User: The target is a RiboL-PSP-HEPN domain-containing protein from Vibrionaceae.

Target sequence: MNSDIQRNIDVIDEMYSAGINKKENIAYEISERIRTLSSQKEISDEELQEEVNFLSENDPSDEIIELIEEMQIVSLYKSVEITIIKMLNISGLLPDKEQDFKFSITKLENFYKHHDLNIKELEGFSAFDELRLINNCVKHSGRVNKPLSKYPHWNLEDKVTNCSAAYDRLKQDVQKFVLALGDALHNQIA

Starting minibinder: MTLEEKLELAKTLNPTERKIVEFAVDQIETSEGYGDEDDNELLKEYIALFLKYFIPEAFNEWVRRH

The predicted pose of the binder on its target:
Amino acid sequence: MNSDIQRNIDVIDEMYSAGINKKENIAYEISERIRTLSSQKEISDEELQEEVNFLSENDPSDEIIELIEEMQIVSLYKSVEITIIKMLNISGLLPDKEQDFKFSITKLENFYKHHDLNIKELEGFSAFDELRLINNCVKHSGRVNKPLSKYPHWNLEDKVTNCSAAYDRLKQDVQKFVLALGDALHNQIA
Amino acid sequence: MTLEEKLELAKTLNPTERKIVEFAVDQIETSEGYGDEDDNELLKEYIALFLKYFIPEAFNEWVRRH
């Protein structure tokens, strides 16, 4: 019953591929522009250098990659959040209507604790928690905070980078966590 | 977006671009009313930046409508 997250993962992977293709196309177009300018007899060396500097300064390739990598994290976490909210609403165990449940890790922990379940013991919890913390750092400071620094790969106060590697490493284990949440909840429903 | 606006935008998008725009719109629409409002606004900002670089036709429509 985790097909919605897998469908979202498939689209996020396609977004990444499209971004890489776009970056490669931009780099190619800049190369071809420079080659064309270099072949013109009418352009001075100074004019050529000015245009090369302009093209290099306005090449968005690195910004594009950073954006795509951050979007992998943000989109995955949002997909997980929505899936968890939907599962809790379908369970019939929420005291409020589904549109009133505002997701937080504390509310999730308290909900399961009320049913004698500790979400921290479920398979994939550490992947979910790391994903959540990366998402928080990306959306606020862009730097690794103390909670995230407790996980391998992250050093306190560093700029958050390598989001695509983290996404690849975490995406399947996060699915396991959502499945475990659902299975635990299913066992509570008579 | 209205149906007419979606049809006009679709004329300019290849199948992959269309899938990406549909995913982005779906994430925004399904997240409204759920989760943290600051997170939802940040998601919109990331989607707008992605569209600006990858699907500028969709970005122009996004800015025009929002």
């Amino acid at each position: 019953m985790n097909s919605d997250i897998q469908r979202n993962i498939d689209v996020i992977d396609e977004m990444y591929s499209a971004g890489i293709n776009k970056k490669e196309n931009i780099a190619y177009e800049i190369s071809e522009r420079i080659r064309t300018l270099s072949s013109q007899k009418e352009i001075s060396d100074e004019e050529l250098q000015e245009e090369v500097n302009f093209l290099s300064e306005n090449d968005p390739s690195d910004e594009i990659i950073e954006l795509i990598e951050e979007m992998q994290i943000v989109s995955l976490y949002k997909s997980v959040e929505i899936t968890i909210i939907k599962m809790l609403n379908i369970s019939g165990l929420l005291p409020d209507k589904e549109q009133d449940f505002k997701f937080s890790i504390t509310k999730l922990e308290n909900f399961y604790k009320h049913h004698d379940l500790n979400i921290k013991e479920l398979e994939g919890f550490s992947a979910f928690d790391e994903l959540r913390l990366i998402n928080n750092c990306v959306k606020h400071s862009g730097r690794v905070n103390k909670p995230l620094s407790k996980y391998p790969h992250w050093n306190l106060e560093d700029k958050v980078t390598n989001c695509s590697a983290a996404y690849d490493r975490l995406k399947q284990d996060v699915q396991k966590f959502v499945l475990a949440l659902g299975d635990a909840l299913h066992n509570q429903i008579a | 977006m209205t149906l007419e606006e979606k049809l006009e935008l679709a004329k300019t998008l290849n199948p992959t671009e269309r899938k990406i725009v549909e995913f982005a719109v779906d994430q925004i629409e399904t997240s409204e009313g759920y989760g943290d409002e600051d997170d939802n606004e940040l998601l919109k900002e990331y989607i707008a930046l992605f569209l600006k670089y990858f699907i500028p036709e969709a970005f122009n429509e996004w800015v025009r409508r929002h």

Every structure and outcome here comes from computation, and none from measurement. What does the binder swap Q27E do?

Model: Q27, on binder helix 2, rests against target S75 and hydrogen-bonds to its backbone and to target S79. The calculation rates the mutant about level with the start, which stays the incumbent. Glutamate keeps only the S79 bond, so the S75 contacts seem dispensable here.

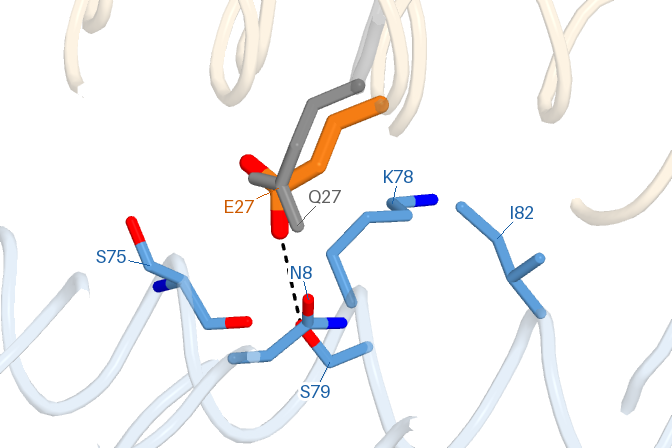
Q27E near target S75, K78 and S79, with the old side chain gray, the new one orange and target residues blue. These views use one predicted model apiece and draw its polar contacts as dashes; the description keeps to bonds found in a majority of the models.

User: And I20K?

Model: I20, also on helix 2, lies against target M15. The swap is disfavored, and the mutant cannot be placed reliably on the target. A charged side chain probably suits the nonpolar methionine poorly.

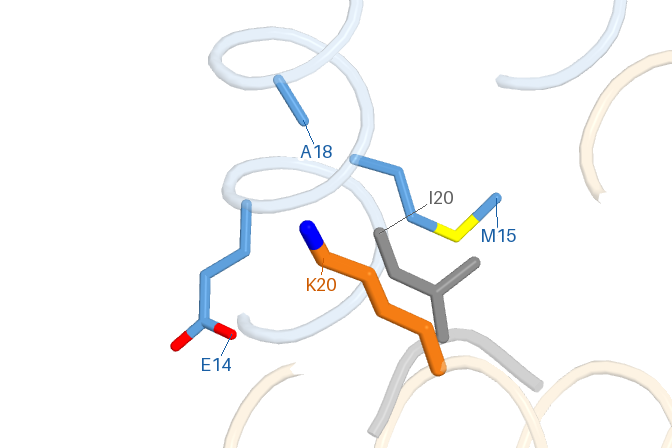
I20K beside target E14, M15 and A18.

User: What about N40L, on helix 3?

Model: N40 hydrogen-bonds to target K78. The calculation has no real preference, so the incumbent stays. Leucine finds no lasting partner, which suggests that the bond contributes little.

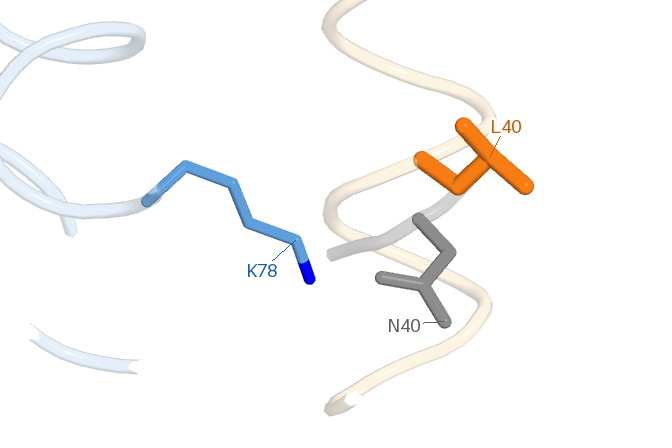
N40L beside target K78.

User: How does Y34I fare?

Model: Y34 sits in a binder loop and touches target I85. The calculation favors this mutant, which becomes the incumbent. Isoleucine still meets I85, while binder Y53 loses a hydrogen bond to target E63. A compact hydrophobic side chain may fit against I85 more easily than a large ring.

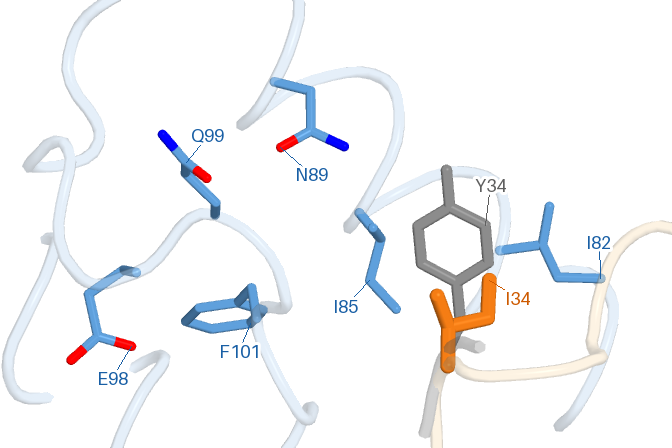
Y34I with target I82, I85 and F101.

User: What happens on adding E45K?

Model: E45, on helix 3, has no stable contact with the target. The swap is strongly favored, making Y34I+E45K the incumbent. Lysine has no stable partner either. Elsewhere, binder Q27 and S31 gain hydrogen bonds to target S75 and K78 respectively, while some packing is lost. The contacts do not clearly explain the gain, though reducing the binder's negative charge may help against an acidic target.

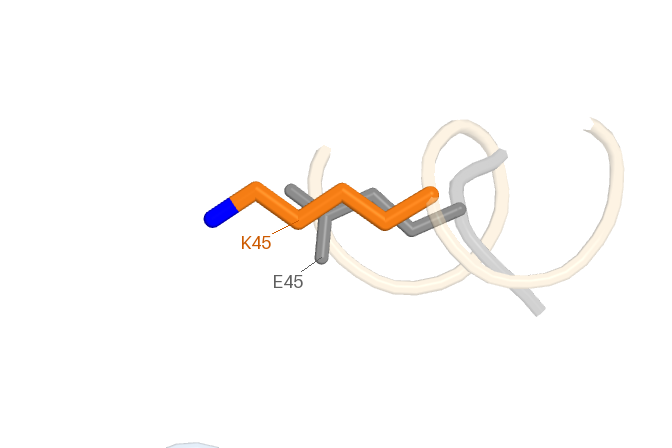
E45K, with no target residue close enough to draw.

User: And D38L?

Model: D38, early in helix 3, only grazes target K139. This mutant is strongly disfavored. Leucine brushes target H140 instead, and binder S31 loses its bond to target K78. Such light contacts explain little; aspartate may stabilize the start of the helix or complement the nearby lysine.

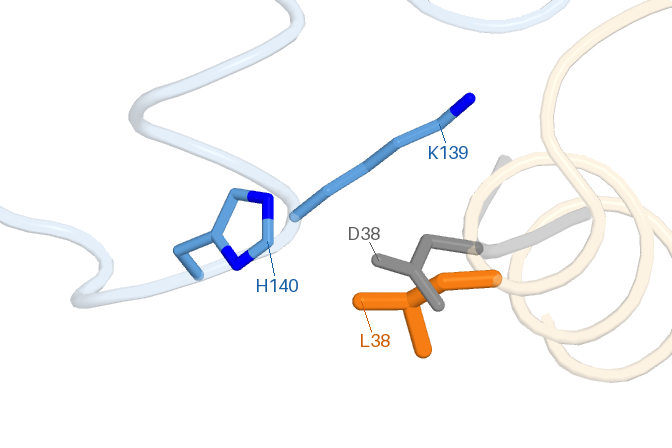
D38L near target K139 and H140.

User: What does Y53L do?

Model: In the incumbent, Y53 on helix 3 nestles against target P60, E63, I64 and L67, with a hydrogen bond to E63 again and a backbone bond to target K22. The calculation disfavors the swap by a wide margin. Leucine only skims target K22, I64 and L67, so it is probably too small to cover the ring's patch.

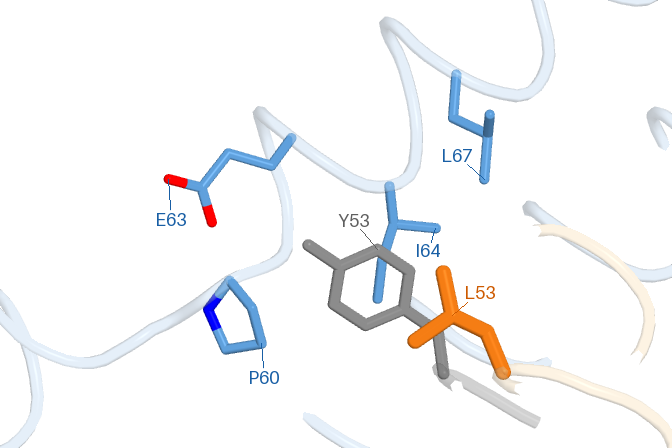
Y53L among target P60, E63, I64 and L67.

User: How about the charge reversal D39K?

Model: D39, on helix 3, forms a salt bridge with target K139 and a hydrogen bond with N135, although it also lies near the target's acidic E81. Lysine is heavily disfavored, and no dependable binding arrangement emerges. Repulsion from K139 plausibly outweighs any attraction to E81.

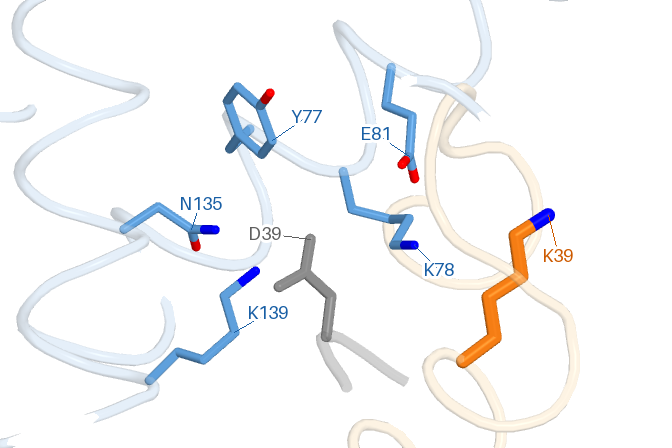
D39K laid onto the earlier design's pose, near target E81, N135 and K139.

User: Back at position 40, what about N40Y?

Model: N40 still hydrogen-bonds to target K78. The mutant comes out strongly disfavored. Tyrosine hardly reaches K78, and binder Q27, T30 and S31 lose contacts around target K78 and I82. Since leucine gives up the same bond without penalty, the ring's bulk is the likelier problem, though the incumbent has changed in between.

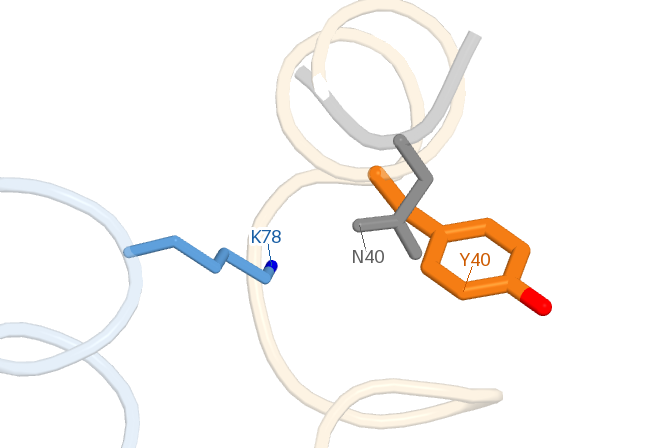
N40Y beside target K78.

User: And L49M?

Model: L49, on helix 3, leans on target L67. The calculation disfavors methionine. It still touches L67, while contacts elsewhere are both gained and lost. The cause is unclear, but branched leucine may hold its place better than a flexible chain.

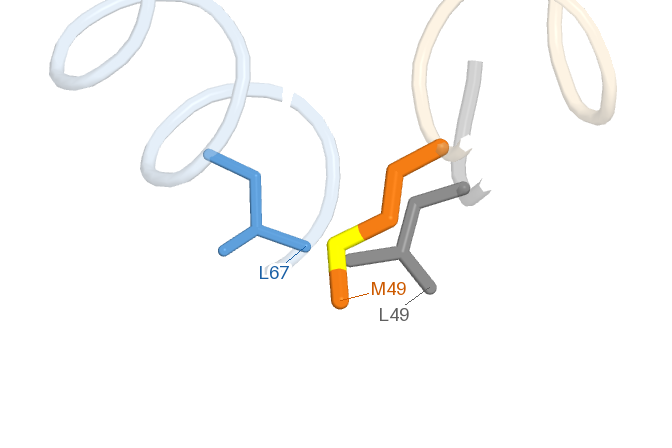
L49M beside target L67.

User: What does I34E do in the loop?

Model: I34 rests on target I85. This swap is disfavored by a large margin. Glutamate lies against target I82 instead, the binder shifts, and binder I20 parts from target M15. With tyrosine and isoleucine both reaching I85, the site appears to want a hydrophobic surface.

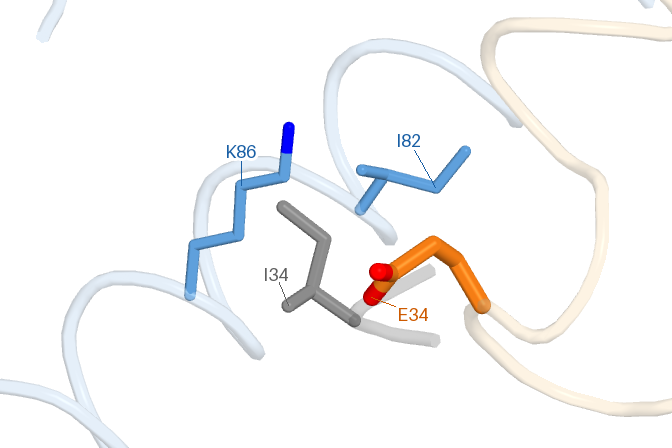
I34E near target I82 and K86, with the old binder laid onto the new pose.

User: How does K19D fare?

Model: K19, on helix 2, touches target V11 and makes a salt bridge with target E14. Aspartate is strongly disfavored. It loses both contacts and puts a negative charge beside E14, probably turning attraction into repulsion.

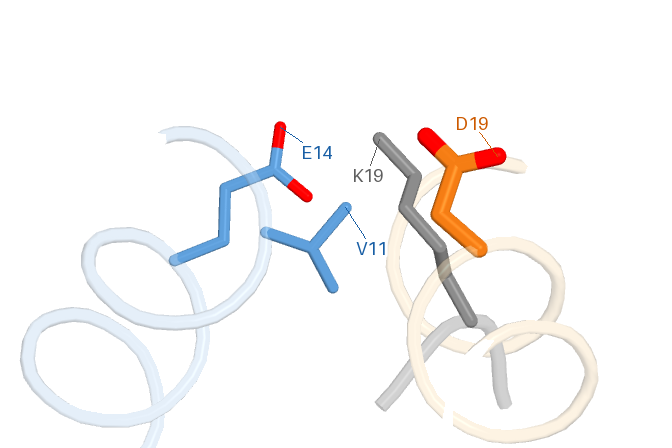
K19D beside target V11 and E14.

User: And F23I, one turn along?

Model: F23 spreads across target N8, V11, I12 and M15. The calculation heavily disfavors the mutant. Isoleucine reaches only V11, and binder Q27 loses its hold on target S75. The broad ring seems necessary to span this largely nonpolar patch.

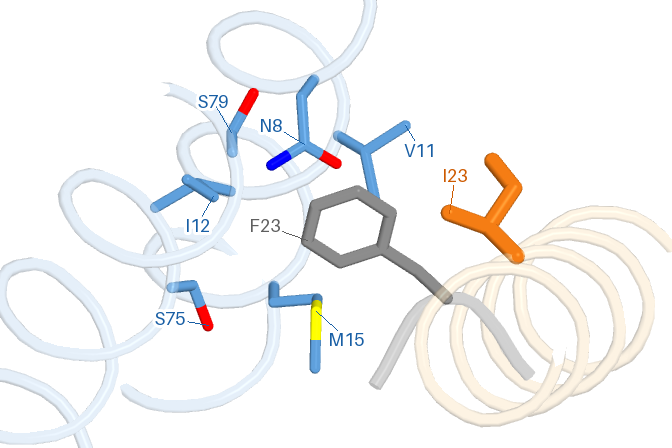
F23I among target N8, V11, I12 and M15.

User: What about Y46R?

Model: Y46, on helix 3, lies against target L67, E70, M71 and V74 and hydrogen-bonds to E70. Arginine is disfavored, and strongly. It forms a salt bridge with E70, keeps M71 and bonds to the backbone of target V138, but leaves L67 and V74. The new polar contacts apparently cannot replace the ring's packing.

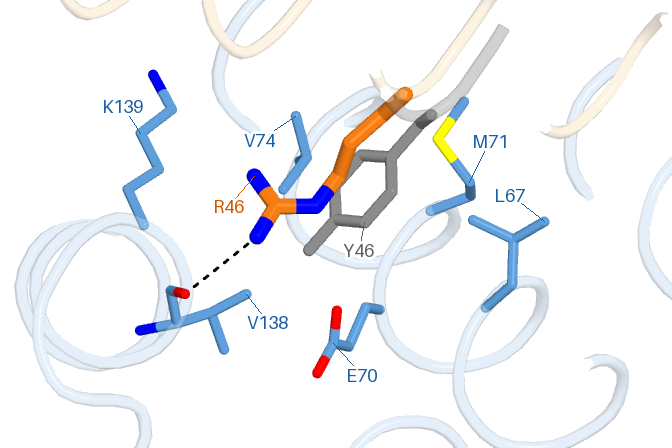
Y46R with target L67, E70, M71, V74 and V138.

User: What does K6M do on helix 1?

Model: K6 has no persistent partner on the target. The swap is favored, so K6M+Y34I+E45K becomes the incumbent. Methionine also lacks a partner, though binder F54 gains a backbone hydrogen bond to target K22. Any effect is presumably indirect, and the contacts do not establish its cause.

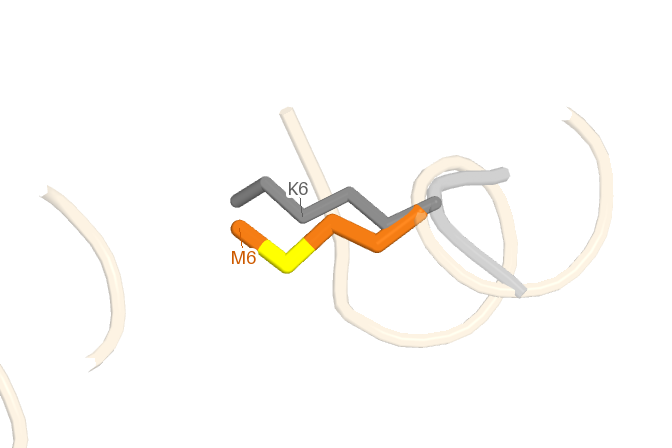
K6M, with no target residue near enough to show.

User: And T16E?

Model: T16, on helix 2, touches target E14. The result is essentially a tie, and the incumbent stands. Glutamate hydrogen-bonds to target S17 and meets A18, while binder F54 loses contact with target I68. These changes may cancel out.

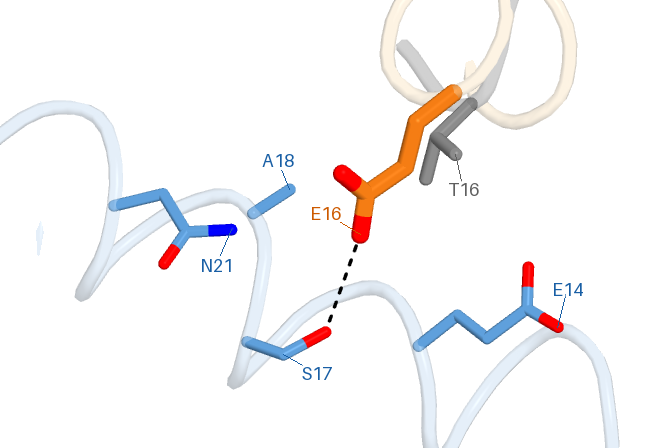
T16E near target E14, S17 and A18.

User: How does Y53F compare?

Model: Y53 now contacts target P60, E63, I64 and L67 without a hydrogen bond. The calculation is about indifferent, so tyrosine stays. Phenylalanine keeps all those contacts. Taken with Y53L, this suggests that the ring matters and the hydroxyl is optional.

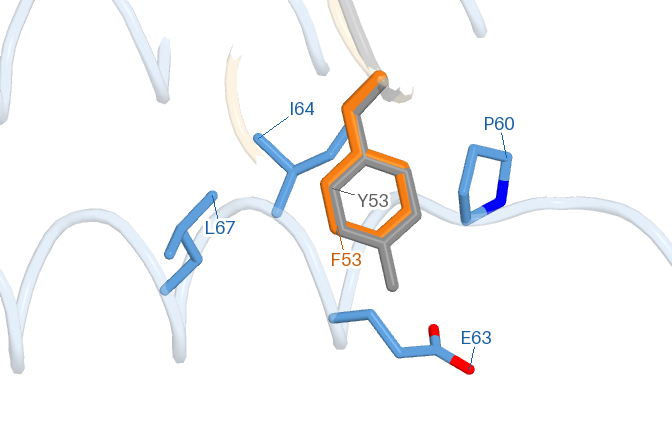
Y53F among target P60, E63, I64 and L67.

User: Which design leads overall?

Model: K6M+Y34I+E45K is strongly favored over the start, and its interface is predicted with confidence.

Its sequence: MTLEEMLELAKTLNPTERKIVEFAVDQIETSEGIGDEDDNELLKKYIALFLKYFIPEAFNEWVRRH

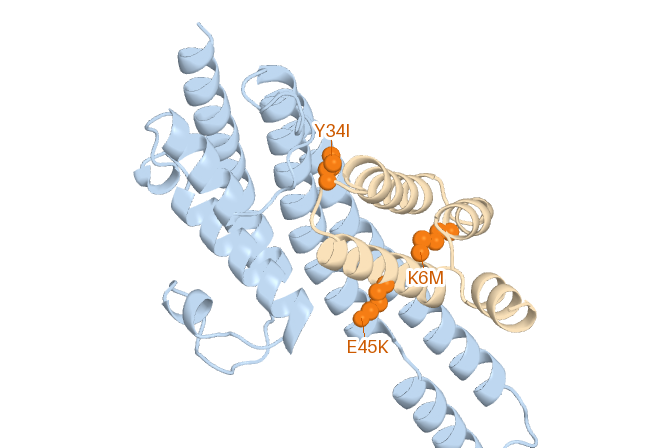
The whole final complex, target pale blue and binder pale orange, with K6M, Y34I and E45K as orange spheres.

User: What does this target want from a binder?

Model: The predictions favor aromatic rings on the target's nonpolar patches: binder F23 over V11, I12 and M15, binder Y46 over L67, M71 and V74, and tyrosine or phenylalanine at binder position 53 over P60 and I64. Around these, they prefer binder I20, I34 and L49 against target M15, I85 and L67 respectively. Binder F50 and F54 also pack in the model, but no swap tests them.

They also favor complementary charges, with binder K19 facing target E14 and binder D39 facing target K139, and keeping D38 alongside. Away from direct contact, binder K45 and M6 are preferred for uncertain reasons.

The calculation argues against reversing the paired charges, putting charge at binder position 20 or 34, placing a bulky ring at 40, or trading an interface ring for a smaller or charged side chain.